Substitutions in a minibinder against a DUF4160 protein

The target is a DUF4160 domain-containing protein from Bacteroidota.

Target sequence: MAPLLENKNGVRIEIYGREHLPVHIHAKYGEYEALVNIRTGEVFEGSLPSKKLRIVQDWLDEGNRRELIEKNFYELNPRLALKEVEPEVEQDETKENDN

Starting binder: SNVVEELERIKAEIRAMIERVKKEETAEIYEYANAEGDFWDERLMELLKEYPEYKEYIKEAMDVAIELWNVLDALKKKLEAAAQ

Backbone model:
Amino acid sequence: MAPLLENKNGVRIEIYGREHLPVHIHAKYGEYEALVNIRTGEVFEGSLPSKKLRIVQDWLDEGNRRELIEKNFYELNPRLALKEVEPEVEQDETKENDN
Amino acid sequence: SNVVEELERIKAEIRAMIERVKKEETAEIYEYANAEGDFWDERLMELLKEYPEYKEYIKEAMDVAIELWNVLDALKKKLEAAAQ
Repeated sequence: MAPLLENKNGVRIEIYGREHLPVHIHAKYGEYEALVNIRTGEVFEGSLPSKKLRIVQDWLDEGNRRELIEKNFYELNPRLALKEVEPEVEQDETKENDN
Repeated sequence: SNVVEELERIKAEIRAMIERVKKEETAEIYEYANAEGDFWDERLMELLKEYPEYKEYIKEAMDVAIELWNVLDALKKKLEAAAQ
């Protein structure tokens, strides 16, 4: 599956295989790259100017996109679906592992 | 200078701009507030790079900036509708 999901207002939104939890997308703008939690819309690694982060969050909130993107994430990272379990214990600095 | 004091000043300035945008609702304030918002974003990114230990304080200011962007988007839609 191609890594690029969207290019909106100069913000590239990508999803990769061989990733780690929590479920996330990569948002890139110029020199900035942020890992954005698909379920919460929050940046947990890297950084992005607030103007561009707002664009990513609005994009995630359209229709049922969060559900579709999470499905694509697990299609690219099938081993991680086996790690979705009950209310979480932290693994490698991640707190929440929900489906 | 004190990073926390600067962040409080930035948040206050953004909140004041939000109120101006809501009150004036002109194309001029739209363009002006966009430029100021870009300036604040640039500064917040510089602070995050230089003072990562203040990440949570900087995130608070970024949340206020996100409110400005939402208000500006709403104004843009009003201006576009009025132009028809």

All structures and binding effects described here are computed, and none has been measured.

The first design puts leucine in place of the binder's Ile66, which rests against the target's Ser50, Leu53 and Arg54. The predicted grip on the target tightens, so leucine is carried forward. It still meets Ser50 and Arg54, and the binder's Asp73 now lies along Arg54, although some contacts elsewhere are lost. Moving the branch away from the backbone may let the helix seat better.

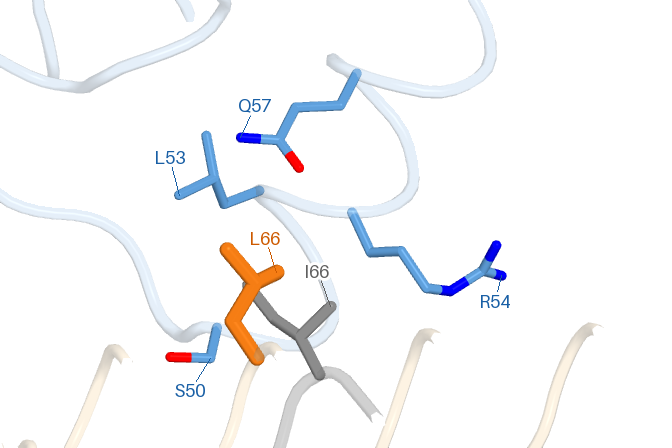
Leucine replacing Ile66 near the target's Ser50, Leu53, Arg54 and Gln57, with the old side chain gray, the new one orange and target residues blue. Here and below, any dashes link polar atoms that lie close in one sampled model; the text follows the consensus of the predictions, so the two can differ.

Next, serine replaces the binder's Leu48, phenylalanine Met62 and aspartate Trp69. Leu48 grazes the target's Ser47, the Met62 backbone hydrogen-bonds to Ser50, and Trp69 covers Ser50, Lys51 and Arg54. The predicted call is much worse, with no reliable placement of the binder. Losing the broad indole is a plausible cause, though not an isolated one.

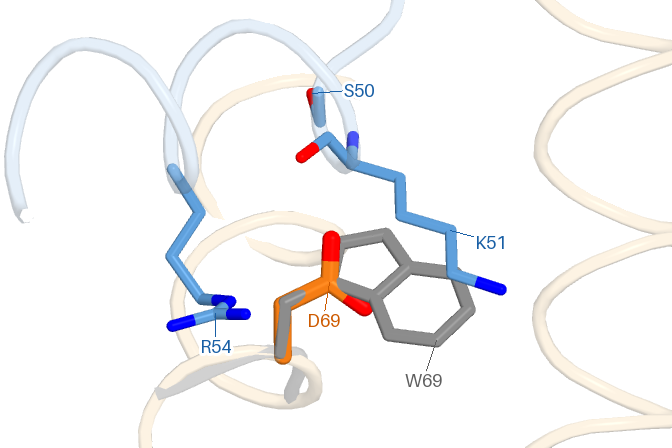
Aspartate replacing Trp69, overlaid on the earlier pose with the target's Ser50, Lys51 and Arg54.

Isoleucine goes in place of the binder's Asn70, which lies against the target's Arg54. Computed binding is far weaker, and the docking becomes uncertain. A branched hydrocarbon may be a poor neighbour for the guanidinium here.

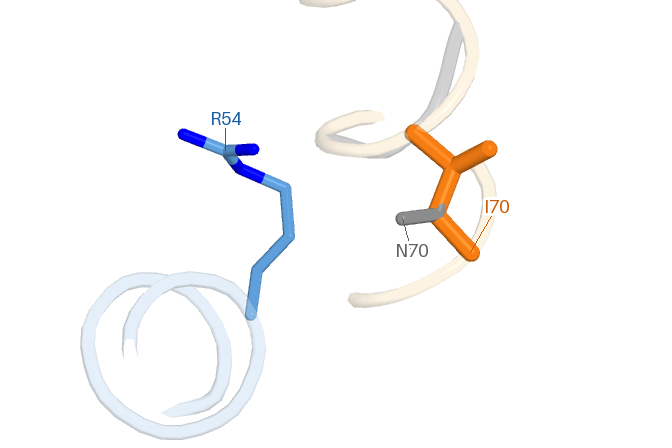
Isoleucine replacing Asn70, overlaid on the earlier pose with the target's Arg54.

Another design has glutamine in place of the binder's Met45, which nestles against the target's Tyr32, Leu48 and Pro49. It also has valine for the binder's peripheral Leu48 and leucine for Trp69, the cover over Ser50, Lys51 and Arg54. Predicted affinity is severely compromised, and no dependable complex emerges. Nonpolar contact is probably lost on both interface helices.

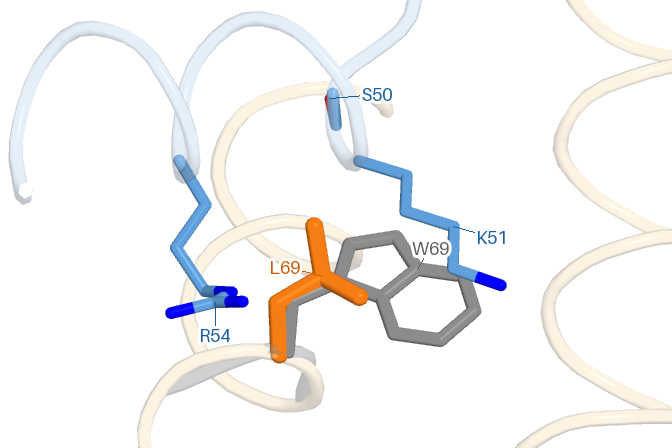
Leucine replacing Trp69, overlaid on the earlier pose with the target's Ser50, Lys51 and Arg54.

Asparagine now replaces the binder's Asp41, which hydrogen-bonds to the target's Lys51 backbone, while lysine replaces Leu66 and histidine Asn70, both neighbours of Arg54. Against the best design so far, this variant loses heavily on predicted affinity and finds no trustworthy position. Removing an acid and adding a base probably suits this positively charged patch badly.

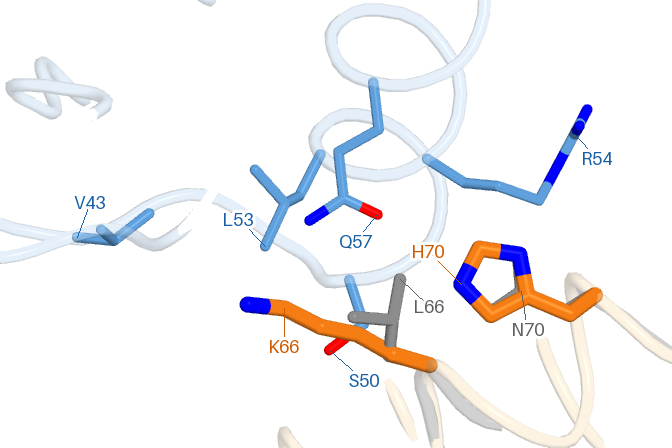
Lysine replacing Leu66 and histidine replacing Asn70, overlaid on the earlier pose with the target's Val43, Ser50, Leu53, Arg54 and Gln57.

Glutamate takes the place of the binder's Asp73, which forms a salt bridge with the target's Arg54 but sits close to the like charge of Asp58. The model classes this as strongly affinity-reducing and cannot place the binder reliably. The charge is unchanged, and the contacts offer no explanation.

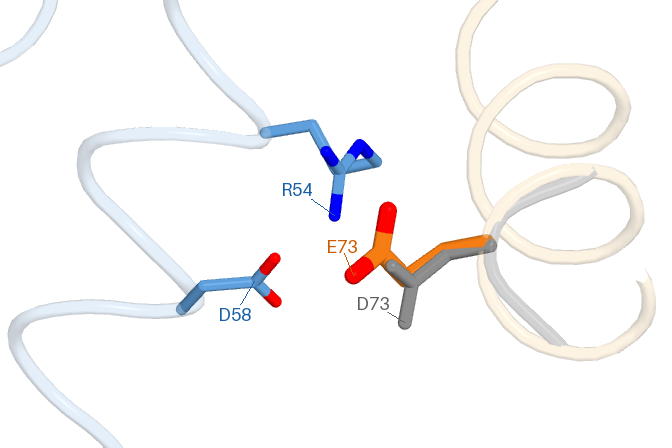
Glutamate replacing Asp73, overlaid on the earlier pose with the target's Arg54 and Asp58.

With alanine in place of the binder's Asn70, beside the target's Arg54, the predicted grip loosens greatly and the binding mode is unresolved. Since both isoleucine and alanine fare badly, the amide's polarity or shape seems to matter.

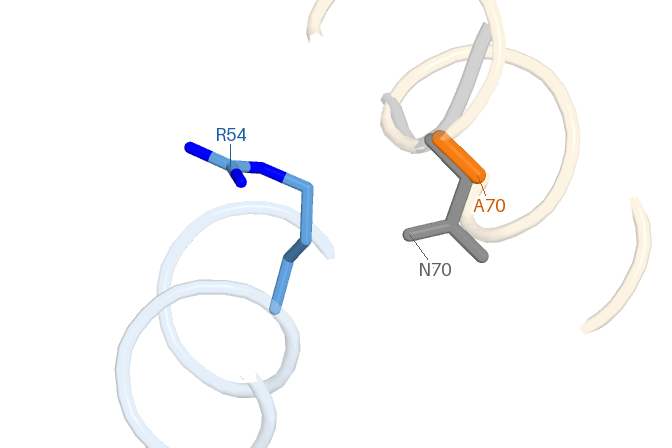
Alanine replacing Asn70, overlaid on the earlier pose with the target's Arg54.

The next design has leucine for the binder's Met45, on the target's Tyr32, Leu48 and Pro49; tyrosine for Lys59, which brushes Val43; and glutamine for Leu66, against Ser50 and Arg54. The prediction comes out much worse. With no credible docking to inspect, the three effects cannot be separated.

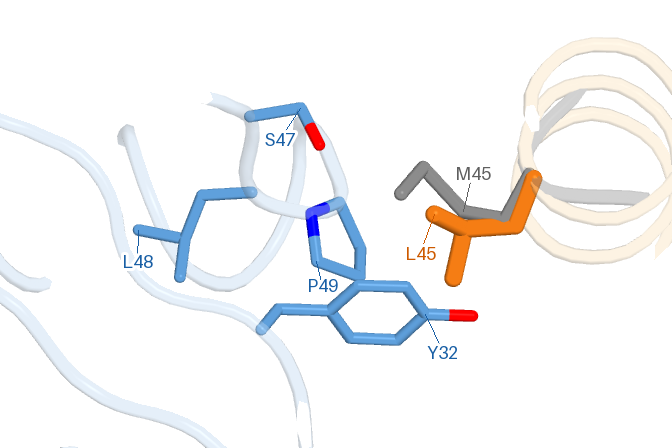
Leucine replacing Met45, overlaid on the earlier pose with the target's Tyr32, Ser47, Leu48 and Pro49.

Glycine replaces the binder's Asp38, the salt-bridge partner of the target's Lys51, together with histidine for Ala65 and valine for Leu66, both next to Ser50. The calculation gives far weaker binding and no settled arrangement. A missing ion pair, crowding at Ser50 and the weak helix preference of glycine and valine could all contribute.

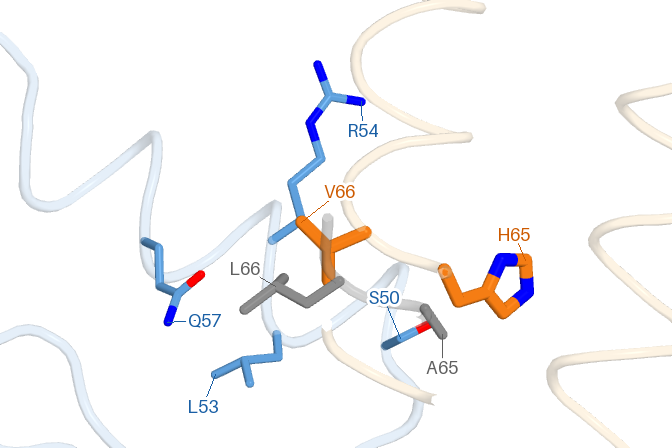
Valine replacing Leu66 and histidine replacing Ala65, with the target's Ser50, Leu53, Arg54 and Gln57.

Then come glycine for the binder's Leu48, tyrosine for Met62 and phenylalanine for Asn70, residues lying by the target's Ser47, Ser50 and Arg54 respectively. Expected affinity is badly compromised, and the binder docks differently. Tyr62 meets the target's Tyr29 and Gly30, Phe70 meets its Leu48 and Pro49, and Gly48 makes no lasting contact. The rings may not fit the original arrangement.

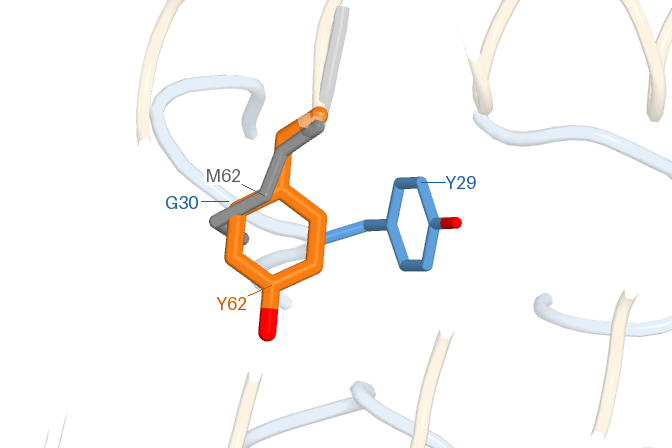
Tyrosine replacing Met62 near the target's Tyr29 and Gly30, with the old binder overlaid on the new pose.

Glutamine goes in place of the binder's Asp41 and Met62, and histidine in place of Met45. The old residues engage the target's Lys51 backbone, Ser50 and the patch around Pro49, respectively. This variant falls far behind the best design so far in predicted affinity, and its placement is doubtful. Disturbing Asp41 and Met45, a helical turn apart, may undo that helix's hold.

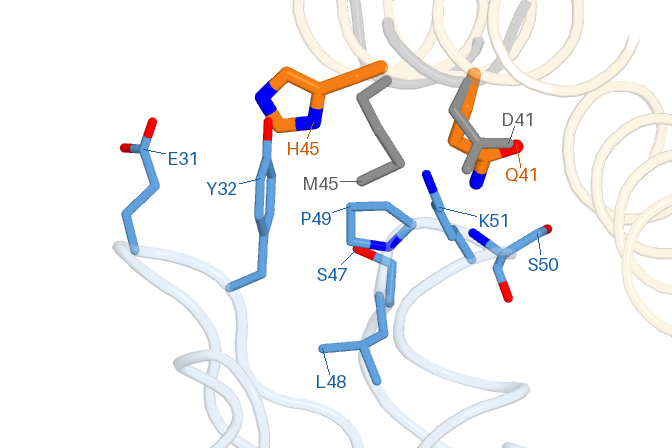
Histidine replacing Met45 and glutamine replacing Asp41, overlaid on the earlier pose with the target's Glu31, Tyr32 and Ser47 through Lys51.

Tyrosine alone replaces the binder's Lys59, which only skims the target's Val43. The computed classification is strongly affinity-reducing. The ring makes glancing contact with Gly46, too little to explain so large an effect.

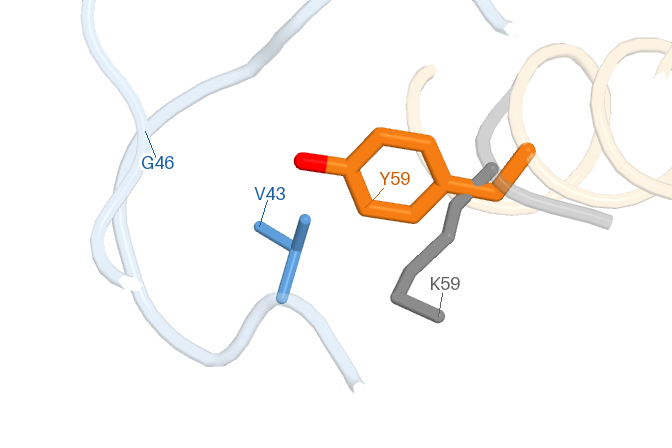
Tyrosine replacing Lys59, with the target's Val43 and Gly46.

Asparagine stands in for the binder's Asp38, which pairs with the target's Lys51. The modelled grip loosens sharply. Asn38 still hydrogen-bonds to Lys51, but the binder shifts, with Leu66 leaving Ser50 and Asp73 no longer lying along Arg54. Because the amide is nearly the same size, the missing charge is the likely reason.

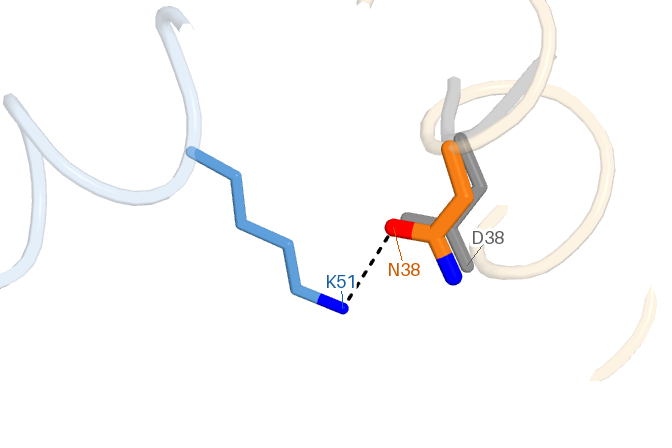
Asparagine replacing Asp38, with the target's Lys51.

Another design combines glutamate for the binder's own Tyr32, which has no stable target contact, glutamine for Met62, whose backbone bonds to Ser50, and glutamate for Asp73, paired with Arg54. The predicted call is better, and all three are carried forward. Glu32 stays clear of the target, Gln62 keeps the backbone bond and Glu73 keeps the salt bridge. Met45 gains the target's Ser47, while Leu66 loses Ser50. Glu73 alone was very unfavourable, so its effect evidently depends on its companions. Extra negative charge might help, but no single substitution can be credited.

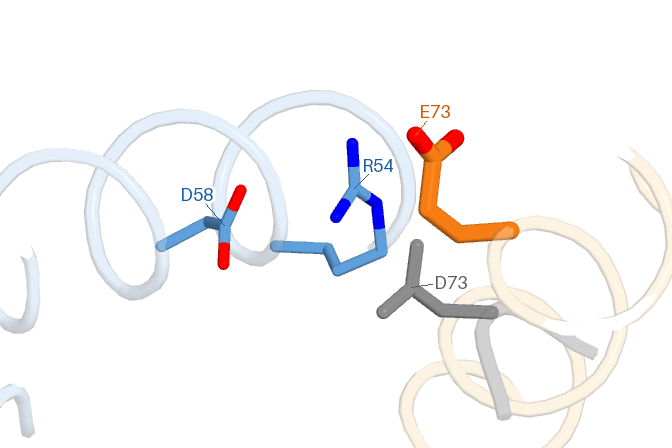
Glutamate replacing Asp73, with the target's Arg54 and Asp58.

On this background, threonine replaces the binder's Met45, which spans the target's Tyr32, Ser47, Leu48 and Pro49. Computed binding is much weaker. Thr45 touches and hydrogen-bonds to Tyr32 but reaches none of the other three. One polar bond apparently cannot repay the coverage of a long, flexible side chain.

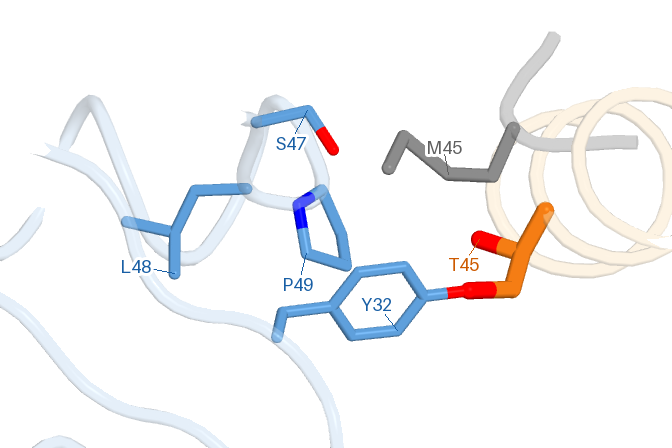
Threonine replacing Met45, with the target's Tyr32, Ser47, Leu48 and Pro49.

Next, glutamate replaces the binder's Asp38, proline Ala65 and tryptophan Glu73, residues facing the target's Lys51, Ser50 and Arg54 respectively. Predicted affinity is greatly compromised. Glu38 keeps its salt bridge, Pro65 presses on Ser50, and Trp73 lies across Arg54 and Asp58. New hydrogen bonds appear elsewhere, but the salt bridge to Arg54 and the Gln62 backbone bond disappear. Those losses, with a proline inside a helix, probably outweigh the gains.

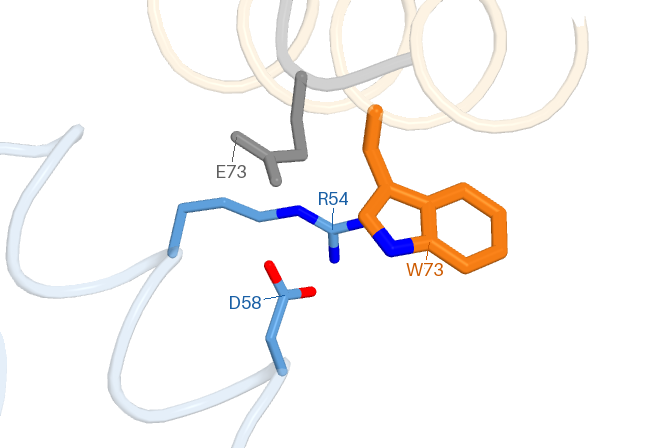
Tryptophan replacing Glu73, with the target's Arg54 and Asp58.

Isoleucine takes the place of the binder's Ala65, which lightly contacts the target's Ser50. Against the best design so far, it loses by a wide margin in predicted affinity, and no convincing complex forms. There may be little room here, which would also fit the designs containing histidine and proline.

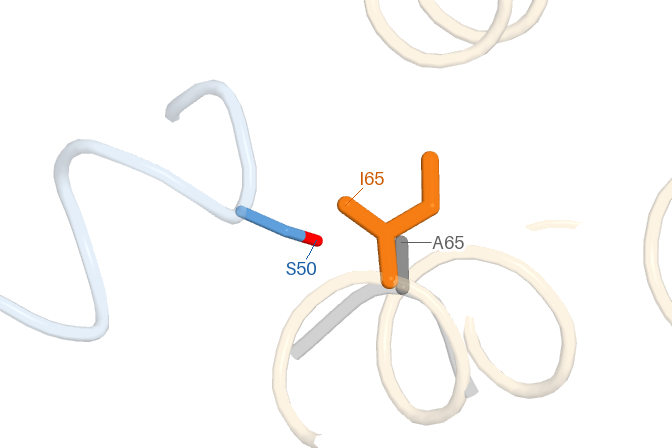
Isoleucine replacing Ala65, overlaid on the earlier pose with the target's Ser50.

Serine replaces the binder's Asp41, which sits against the target's Pro49 and Ser50 and hydrogen-bonds to the backbone of Ser50 and Lys51. The prediction classes it as strongly affinity-reducing, with the docking left uncertain. Those target residues begin a helix, whose exposed backbone NH groups suit a carboxylate. A short, neutral hydroxyl probably cannot cap it as well.

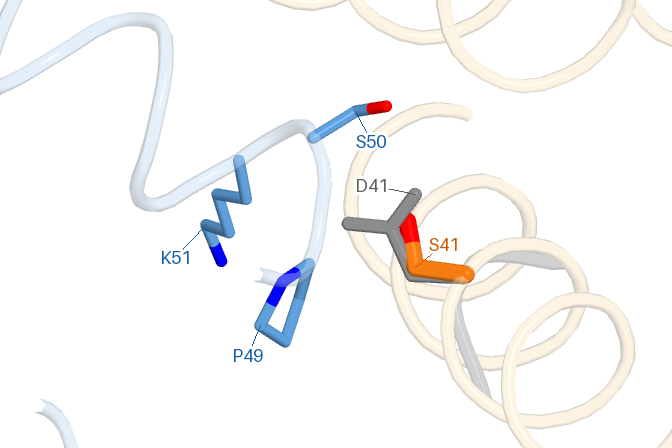
Serine replacing Asp41, overlaid on the earlier pose with the target's Pro49, Ser50 and Lys51.

The best design overall therefore carries Glu32, Gln62, Leu66 and Glu73. It is predicted to bind far better than the starting binder, with a confidently modelled interface.

Final binder: SNVVEELERIKAEIRAMIERVKKEETAEIYEEANAEGDFWDERLMELLKEYPEYKEYIKEAQDVALELWNVLEALKKKLEAAAQ

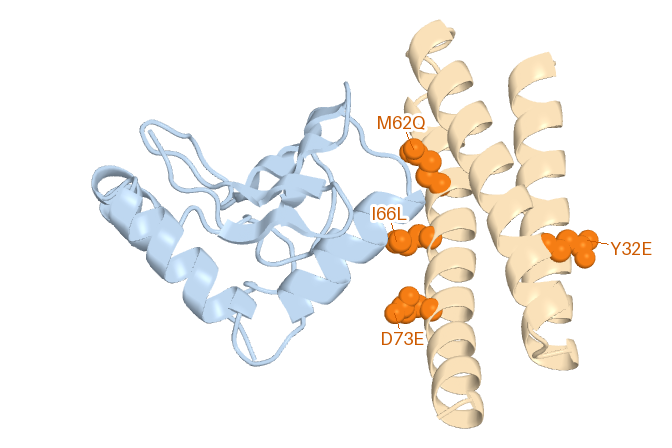
The final complex, with the target pale blue, the binder pale orange and side chains that differ from the start as orange spheres.

For this target, the predictions favour a binder whose second and third helices clasp the stretch from Ser47 to Arg54. On the second helix, they favour Asp41 capping the target's helix, a negative charge at position 38 for Lys51, and the long, nonpolar Met45 over the target's Tyr32 and the loop ending at Pro49. The binder's Asn34 adds a hydrogen bond to Lys51.

On the third helix, they favour a small residue at 65, leucine at 66 against the target's Leu53 and Arg54, and asparagine at 70 and an acid at 73 beside Arg54. Glutamate at 73 is favoured only in company with Glu32 and Gln62. Trp69 covers Ser50, Lys51 and Arg54 and looks worth keeping, though it was never changed alone. The predictions argue against neutralising the acids, shortening Met45, enlarging Ala65, making position 70 nonpolar or putting tyrosine at 59.